A tryptophan sat in a loop of the target, L-rhamnose mutarotase, at a site it shared with helical surfaces and other loops. The binder was a nanobody, numbered here sequentially along its chain, as was the target.

Target sequence: MQRVCFLLKVRRDRIAEYRERHAAVWPEMCEALSATGWHNYSLFLRDDGLLVGYLETEDFAAARSGMEATEVNARWQAEMGPLFESLDGDRPDEAMKPLTEVFHLA

Starting nanobody: EVQLVESGGGLVQPGRSLTLSCAASGSSLMSGFAGWYRQAPGKQRELVAAIAGKHTVYADSVKGRFTISRDNAKNSIYLQMNSLRPEDTALYYCARGGSFITGTLYWGQGTQVTVSS

Computed backbone of the complex, before any changes:
């Protein structure tokens, strides 16, 4: 089981919309996440738009690939993409990398 | 270092057609999400059409009139816009998804489409 943590940035002027949409995530989206191996998946939002994602999975590369292949993810990404902005200094390939785990207590 | 360059916009009369092109340089446009968005004056940027793998997504307002396509050899996507209406007037942006399912889009500069008599 891998623990995965990542960062995203929600545009400041879209934070309220982001919160509203995540209060009732589409059931089809939740089903796809579960079916592709996303477990204990949480998103934490700071007041300035910094978004911390955490999940547990058997194989993150497989979980990503599985989710990216679904029709529901294509629709979700199409609607949600405009709400985000790049983190300072981020490049597309760096934004894809999870954070390094430096400590864990079972 | 990914650059997206849109072209093909212009002024057209209602009922006519336009084809928009978006060429990417830098990393590949071929994997993951890519699409077209538009922003009319005073409105938020909205989805027009997107392609991700073998799936396509269209806004309801353009279904049956617009078609998105991708040319992997040219690292490009296209938007064929038929039966244009005044409501389609907007700045049209090409967008590329990052690697993550809810991640940042990377935008081109936009190309203006104006549909007017």
């Amino acid at each position: 089981m891998q623990r995965v943590c990542f960062l995203l940035k929600v545009r400041r002027d879209r934070i309220a919309e982001y919160r509203e949409r995540h209060a009732a995530v589409w059931p089809e989206m939740c089903e796809a996440l579960s079916a592709t191996g996303w477990h204990n998946y949480s998103l934490f939002l700071r007041d300035d738009g910094l978004l911390v994602g955490y999940l547990e999975t058997e194989d993150f590369a497989a979980a990503r690939s599985g989710m990216e292949a679904t029709e529901v993810n294509a629709r979700w990404q199409a609607e949600m993409g405009p709400l985000f902005e790049s983190l300072d200094g981020d490049r597309p390939d760096e934004a894809m990398k999870p954070l390094t785990e430096v400590f864990h207590l079972a | 270092e990914v650059q997206l360059v849109e072209s093909g916009g212009g002024l057209v009369q209602p009922g006519r057609s336009l084809t928009l092109s978006c060429a990417a340089s830098g990393s590949s446009l071929m994997s993951g999400f890519a699409g077209w968005y538009r922003q009319a004056p005073g409105k938020q940027r909205e989805l027009v059409a997107a392609i991700a793998g073998k799936h396509t997504v269209y806004a309801d307002s353009v279904k049956g009139r617009f078609t998105i396509s991708r040319d992997n050899a040219k690292n490009s996507i296209y938007l064929q816009m038929n039966s244009l209406r005044p409501e389609d007037t907007a700045l049209y942006y090409c967008a590329r998804g990052g690697s993550f399912i809810t991640g940042t889009l990377y935008w081109g500069q936009g190309t203006q489409v104006t549909v007017s008599s």

Every structure and outcome below came from computational prediction, and none was confirmed by experiment.

## Mutant T104P

Binder T104, in CDR3, lay against target F84, E85 and S86. Proline there was predicted to strengthen binding, and this mutant became the current lead. The ring kept those neighbours and added target P92, and it may also have stiffened the loop in a suitable shape.

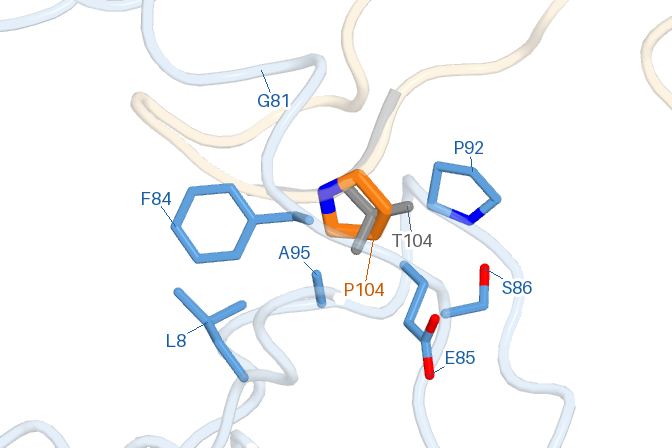
T104P is shown near target F84, E85 and P92, with the old side chain gray, the new one orange and target residues blue. Here and below, any dashes link polar atoms that lie close in one sampled model; the discussion ignores those that don't recur across predictions.

## Mutant F33S and G97Y

Binder F33, in CDR1, rested on target Q77 and A78, while G97 in CDR3 had no steady contact. The pair was predicted to bind far worse and was dropped. Serine hydrogen-bonded to Q77 and tyrosine took over the packing, but binder I101 lost target W38 and M67. Added bulk may have disturbed CDR3, though neither substitution was tested alone.

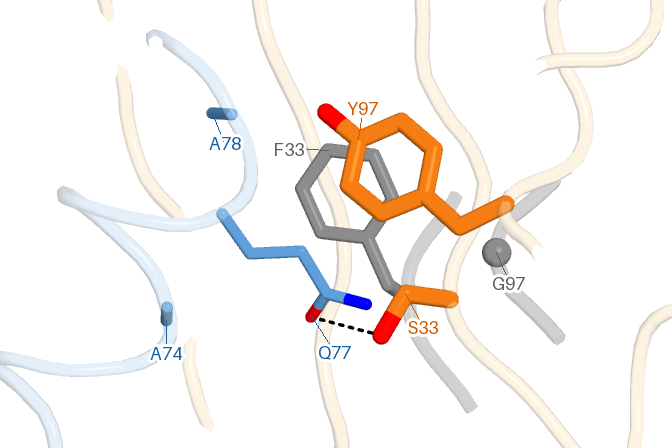
F33S and G97Y are shown beside target A74, Q77 and A78.

## Mutant T102R and L105D

Binder T102 grazed target L8, M80, F84 and M96, and binder L105 covered target G81 and P82. Predicted binding was greatly reduced, so the lead stood. No reliable pose emerged, but placing charges against these nonpolar surfaces was a plausible cause.

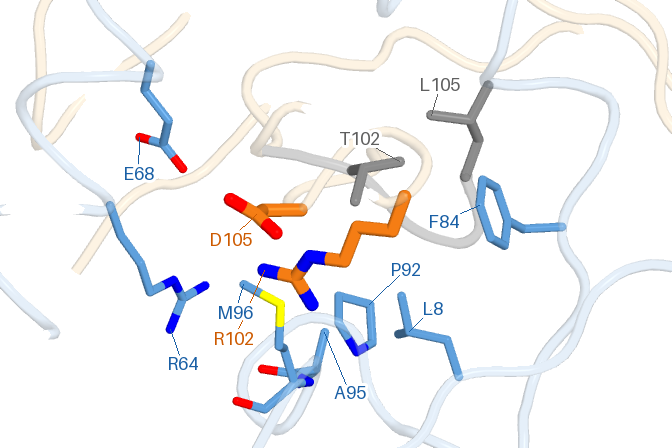
T102R and L105D are drawn with target residues including L8, F84 and M96.

## Mutant F33L and T102F

These substitutions shrank the side chain on target Q77 and A78 and enlarged the loosely engaged binder T102. The mutant scored above the current lead, and both were carried forward. Leucine preserved the old contacts, while the pose shifted and binder F102 met target M29, W38 and Q77. Burial of the new ring probably helped, although its share was not isolated.

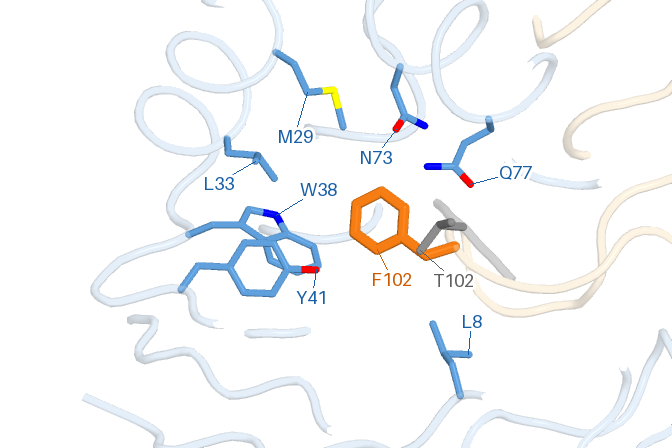
T102F is shown among target M29, W38 and Q77.

## Mutant R96Y, G103I and Y106L

In CDR3, R96 touched target P92 and formed a salt bridge with D93; G103 skimmed target L8, Q77, G81 and F84; and Y106 leaned on target R91 and P92. The predicted effect was strongly negative, and none was kept. In a shifted pose, isoleucine reached target P92, A95 and M96, but the other two only brushed P92. Either the lost salt bridge or crowding at position 103 could have been responsible.

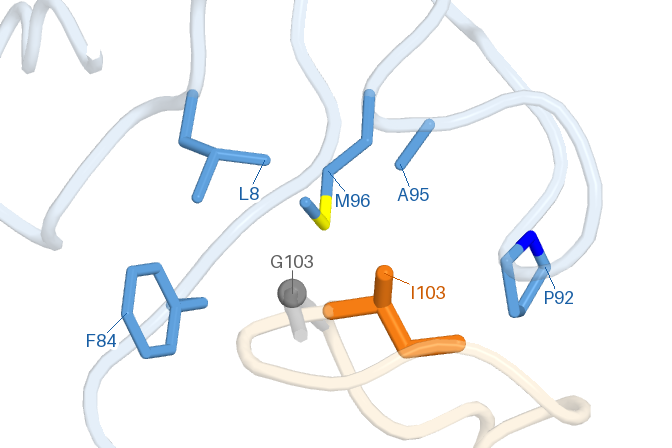
G103I is drawn with target P92, A95 and M96.

## Mutant S31T, F100N and L105F

Binder S31, in CDR1, had no steady partner; F100 contacted target F6, F60, R64 and M96; and L105 sat on target G81 and P82. Predicted binding was improved, and all three substitutions entered the lead.

Threonine still made no lasting contact. Asparagine hydrogen-bonded to target R64 and the backbone of D93 and A95, while binder F105 added target Q77. A small amide apparently suited the exposed polar groups, though this mutant alone could not apportion the gain.

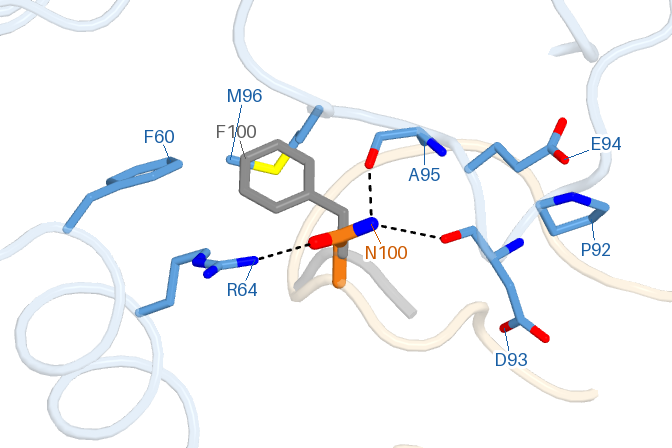
F100N is shown beside target R64, D93, A95 and M96.

## Mutant Y106N

Binder Y106 lay over target P92 and D93 and hydrogen-bonded to the latter. With asparagine, predicted binding was essentially unchanged, and tyrosine stayed. Only the P92 contact survived, suggesting that this bond to D93 contributed little.

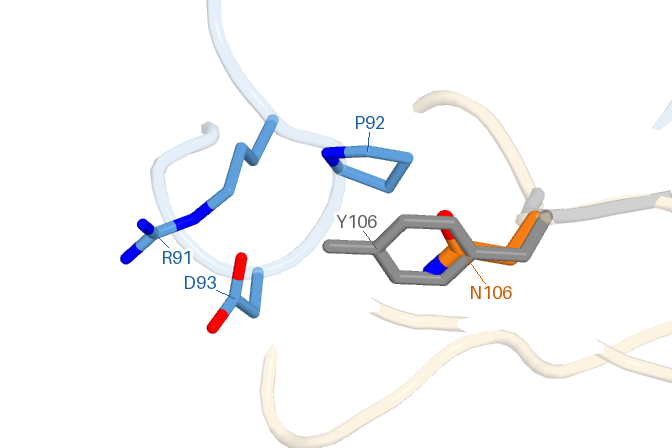
Y106N is drawn with target R91, P92 and D93.

## Mutant F105L

Binder F105, spanning target Q77, G81 and P82, was returned to leucine. The reversion was predicted to weaken binding and was discarded. Leucine no longer reached Q77, and binder N100 lost its bonds to target R64 and A95. This isolated a benefit of the aromatic ring, which perhaps both covered more helix and steadied CDR3.

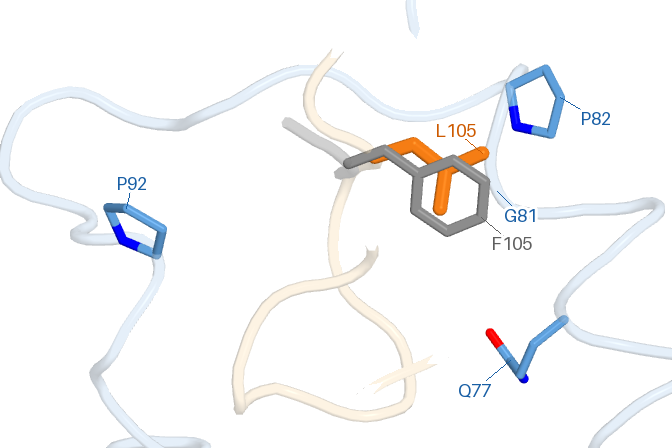
F105L is shown against target Q77, G81 and P82.

## Mutant G103A and Y106F

Binder G103 lightly touched target L8, G81, F84 and A95, while Y106 hydrogen-bonded to target D93. The mutant scored far below the current lead. Phenylalanine kept the packing without the bond, alanine found no steady partner, and binder S99 and N100 lost hydrogen bonds. Since Y106N had been tolerated, alanine was the likelier cause.

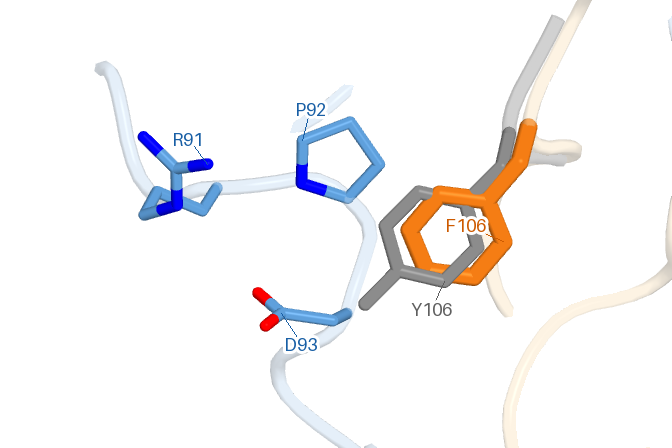
Y106F is shown near target R91, P92 and D93.

## Mutant V57Y

Binder V57, in CDR2, rested on target A74 and R75. Tyrosine scored about level with the current lead and was not adopted. It touched only R75, so the larger ring seemed to find nothing extra on this helix.

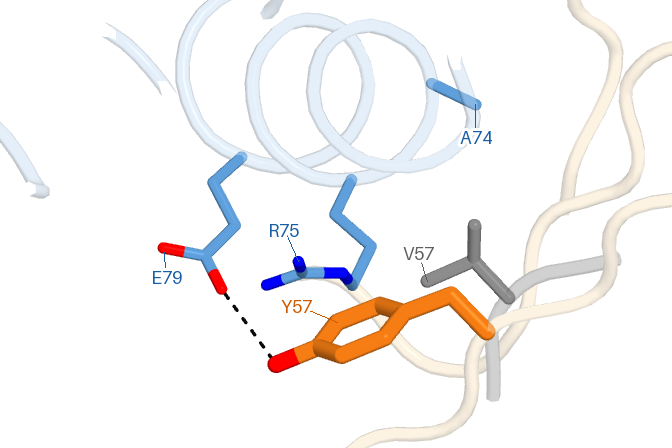
V57Y is drawn with target A74, R75 and E79.

## Mutant H55N and F102P

Binder H55, in CDR2, hydrogen-bonded to the backbone of target A69 and touched T70 and E71; binder F102 nestled among target M29, W38, W76 and M96. The pair was predicted to bind worse and was set aside. Asparagine kept the A69 bond, whereas proline met target W76, Q77, M80 and F84. Leaving M29 and W38 was a likely cost, though not one tested separately.

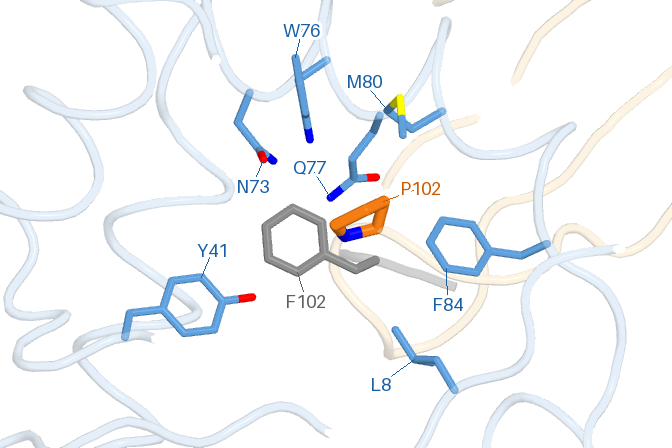
F102P is shown among target W76, Q77, M80 and F84.

## Mutant G103A

Alanine was next tried alone at binder G103, which had only glancing contacts with target L8, G81, F84 and A95. Predicted binding was sharply reduced, and glycine stayed. Alanine merely grazed target P92 and A95, while binder N100, I101 and F102 lost contacts with target R64, Q77 and M29, respectively. The loop probably needed a tight fit or backbone geometry that only glycine allowed.

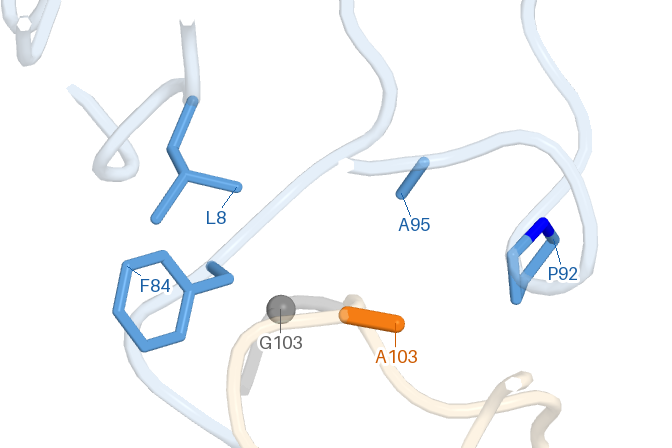
G103A is drawn with target L8, F84, P92 and A95.

## Mutant H55V and P104I

Binder H55 held the backbone of target A69, and binder P104 lay on target F84, E85 and P92. The predicted effect was negative, leaving the lead in place. Valine touched target E71 and R75 but lacked the hydrogen bond; isoleucine met target L8, F84, P92 and A95. Binder N100 also lost bonds, so the new nonpolar contacts apparently failed to repay the polar losses.

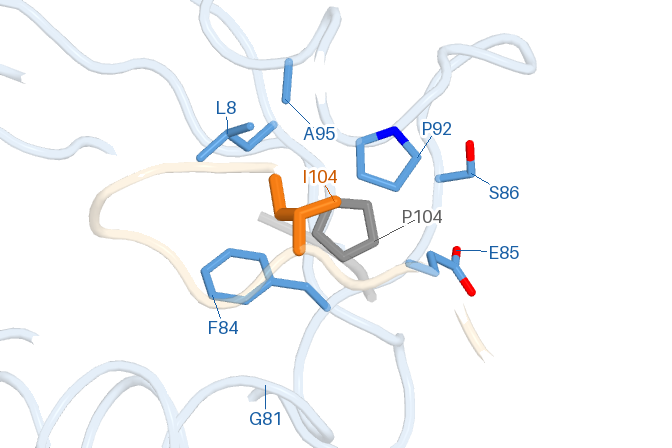
P104I is shown near target L8, F84, P92 and A95.

## Mutant N100M

Binder N100 linked target R64 with the backbone of D93 and A95. Methionine was predicted to bind far worse and was rejected. It lay against target R64 and M96, and its backbone bonded to Q77. Its side chain could not replace the amide's hydrogen bonds, which most likely explained the drop.

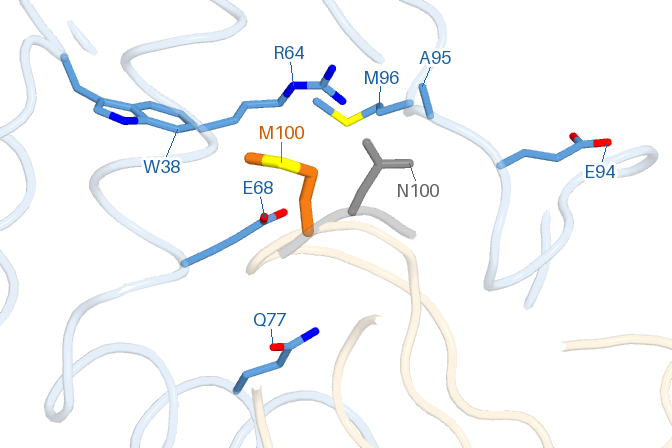
N100M is drawn with target R64, Q77, A95 and M96.

## Mutant P104G

This substitution removed the ring that rested on target F84, E85 and P92. It was predicted to weaken binding greatly, so proline remained. Glycine scarcely reached F84, and binder S99 and N100 lost hydrogen bonds, consistent with both poorer packing and a looser loop.

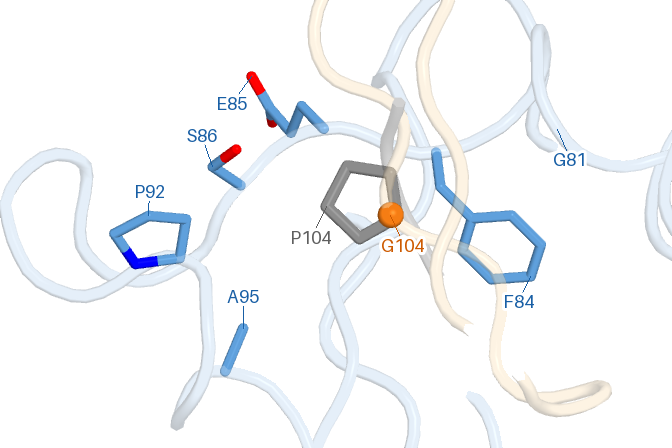
P104G is shown beside target F84, E85 and P92.

## Mutant P104L and Y106K

Binder P104 and Y106 both contacted target P92, the former also meeting F84 and E85 and the latter D93. The mutant scored far below the current lead. Leucine lay on target E85 and S86, lysine only skimmed P92, and binder S99 and N100 again lost bonds. Losing proline plausibly unsettled the loop, although lysine may have contributed.

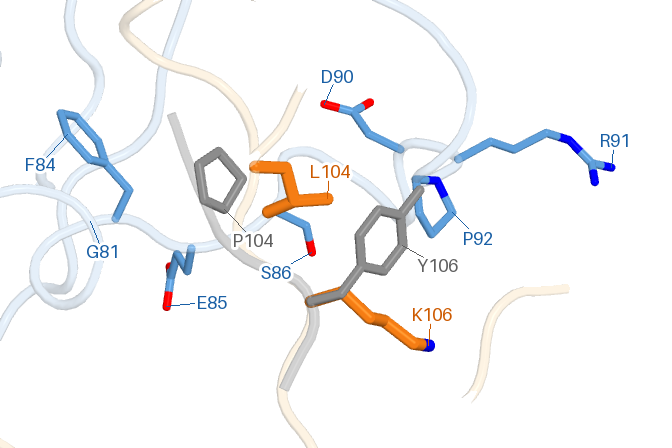
P104L and Y106K are drawn with target F84, E85, S86 and P92.

## The resulting design

The best design carried S31T, F33L, F100N, T102F, T104P and L105F. It was predicted to bind far better than the starting nanobody, with a confidently modelled interface.

Final nanobody: EVQLVESGGGLVQPGRSLTLSCAASGSSLMTGLAGWYRQAPGKQRELVAAIAGKHTVYADSVKGRFTISRDNAKNSIYLQMNSLRPEDTALYYCARGGSNIFGPFYWGQGTQVTVSS

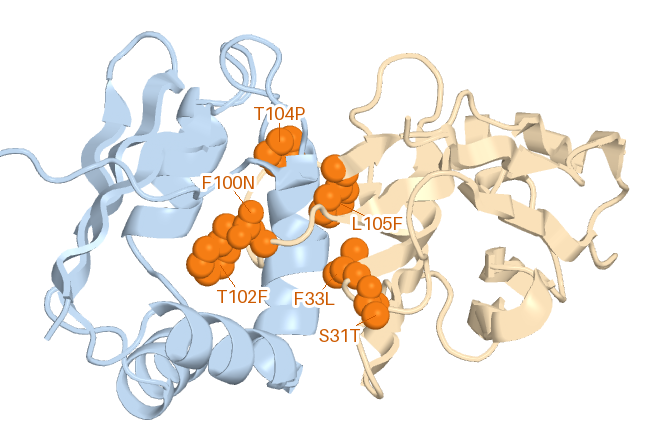
The whole final complex is shown with the target pale blue, the binder pale orange and the substituted side chains as orange spheres.

## What the target wanted

The predictions favored an interface carried by binder CDR3: a small amide at 100 for target R64 and nearby backbone, an aromatic ring at 102 against target M29, W38 and W76, and another at 105 over target Q77, G81 and P82. Between the rings they favored glycine at 103 and proline at 104, probably to shape the loop.

Binder positions 57 and 106 were more forgiving, accepting tyrosine and asparagine respectively, while the separate effects at 31, 33 and 55 remained unresolved. The predictions argued against a side chain at 103, methionine at 100 and glycine or leucine in place of the rings at 104 and 105, respectively. They also disfavored charges placed together at 102 and 105.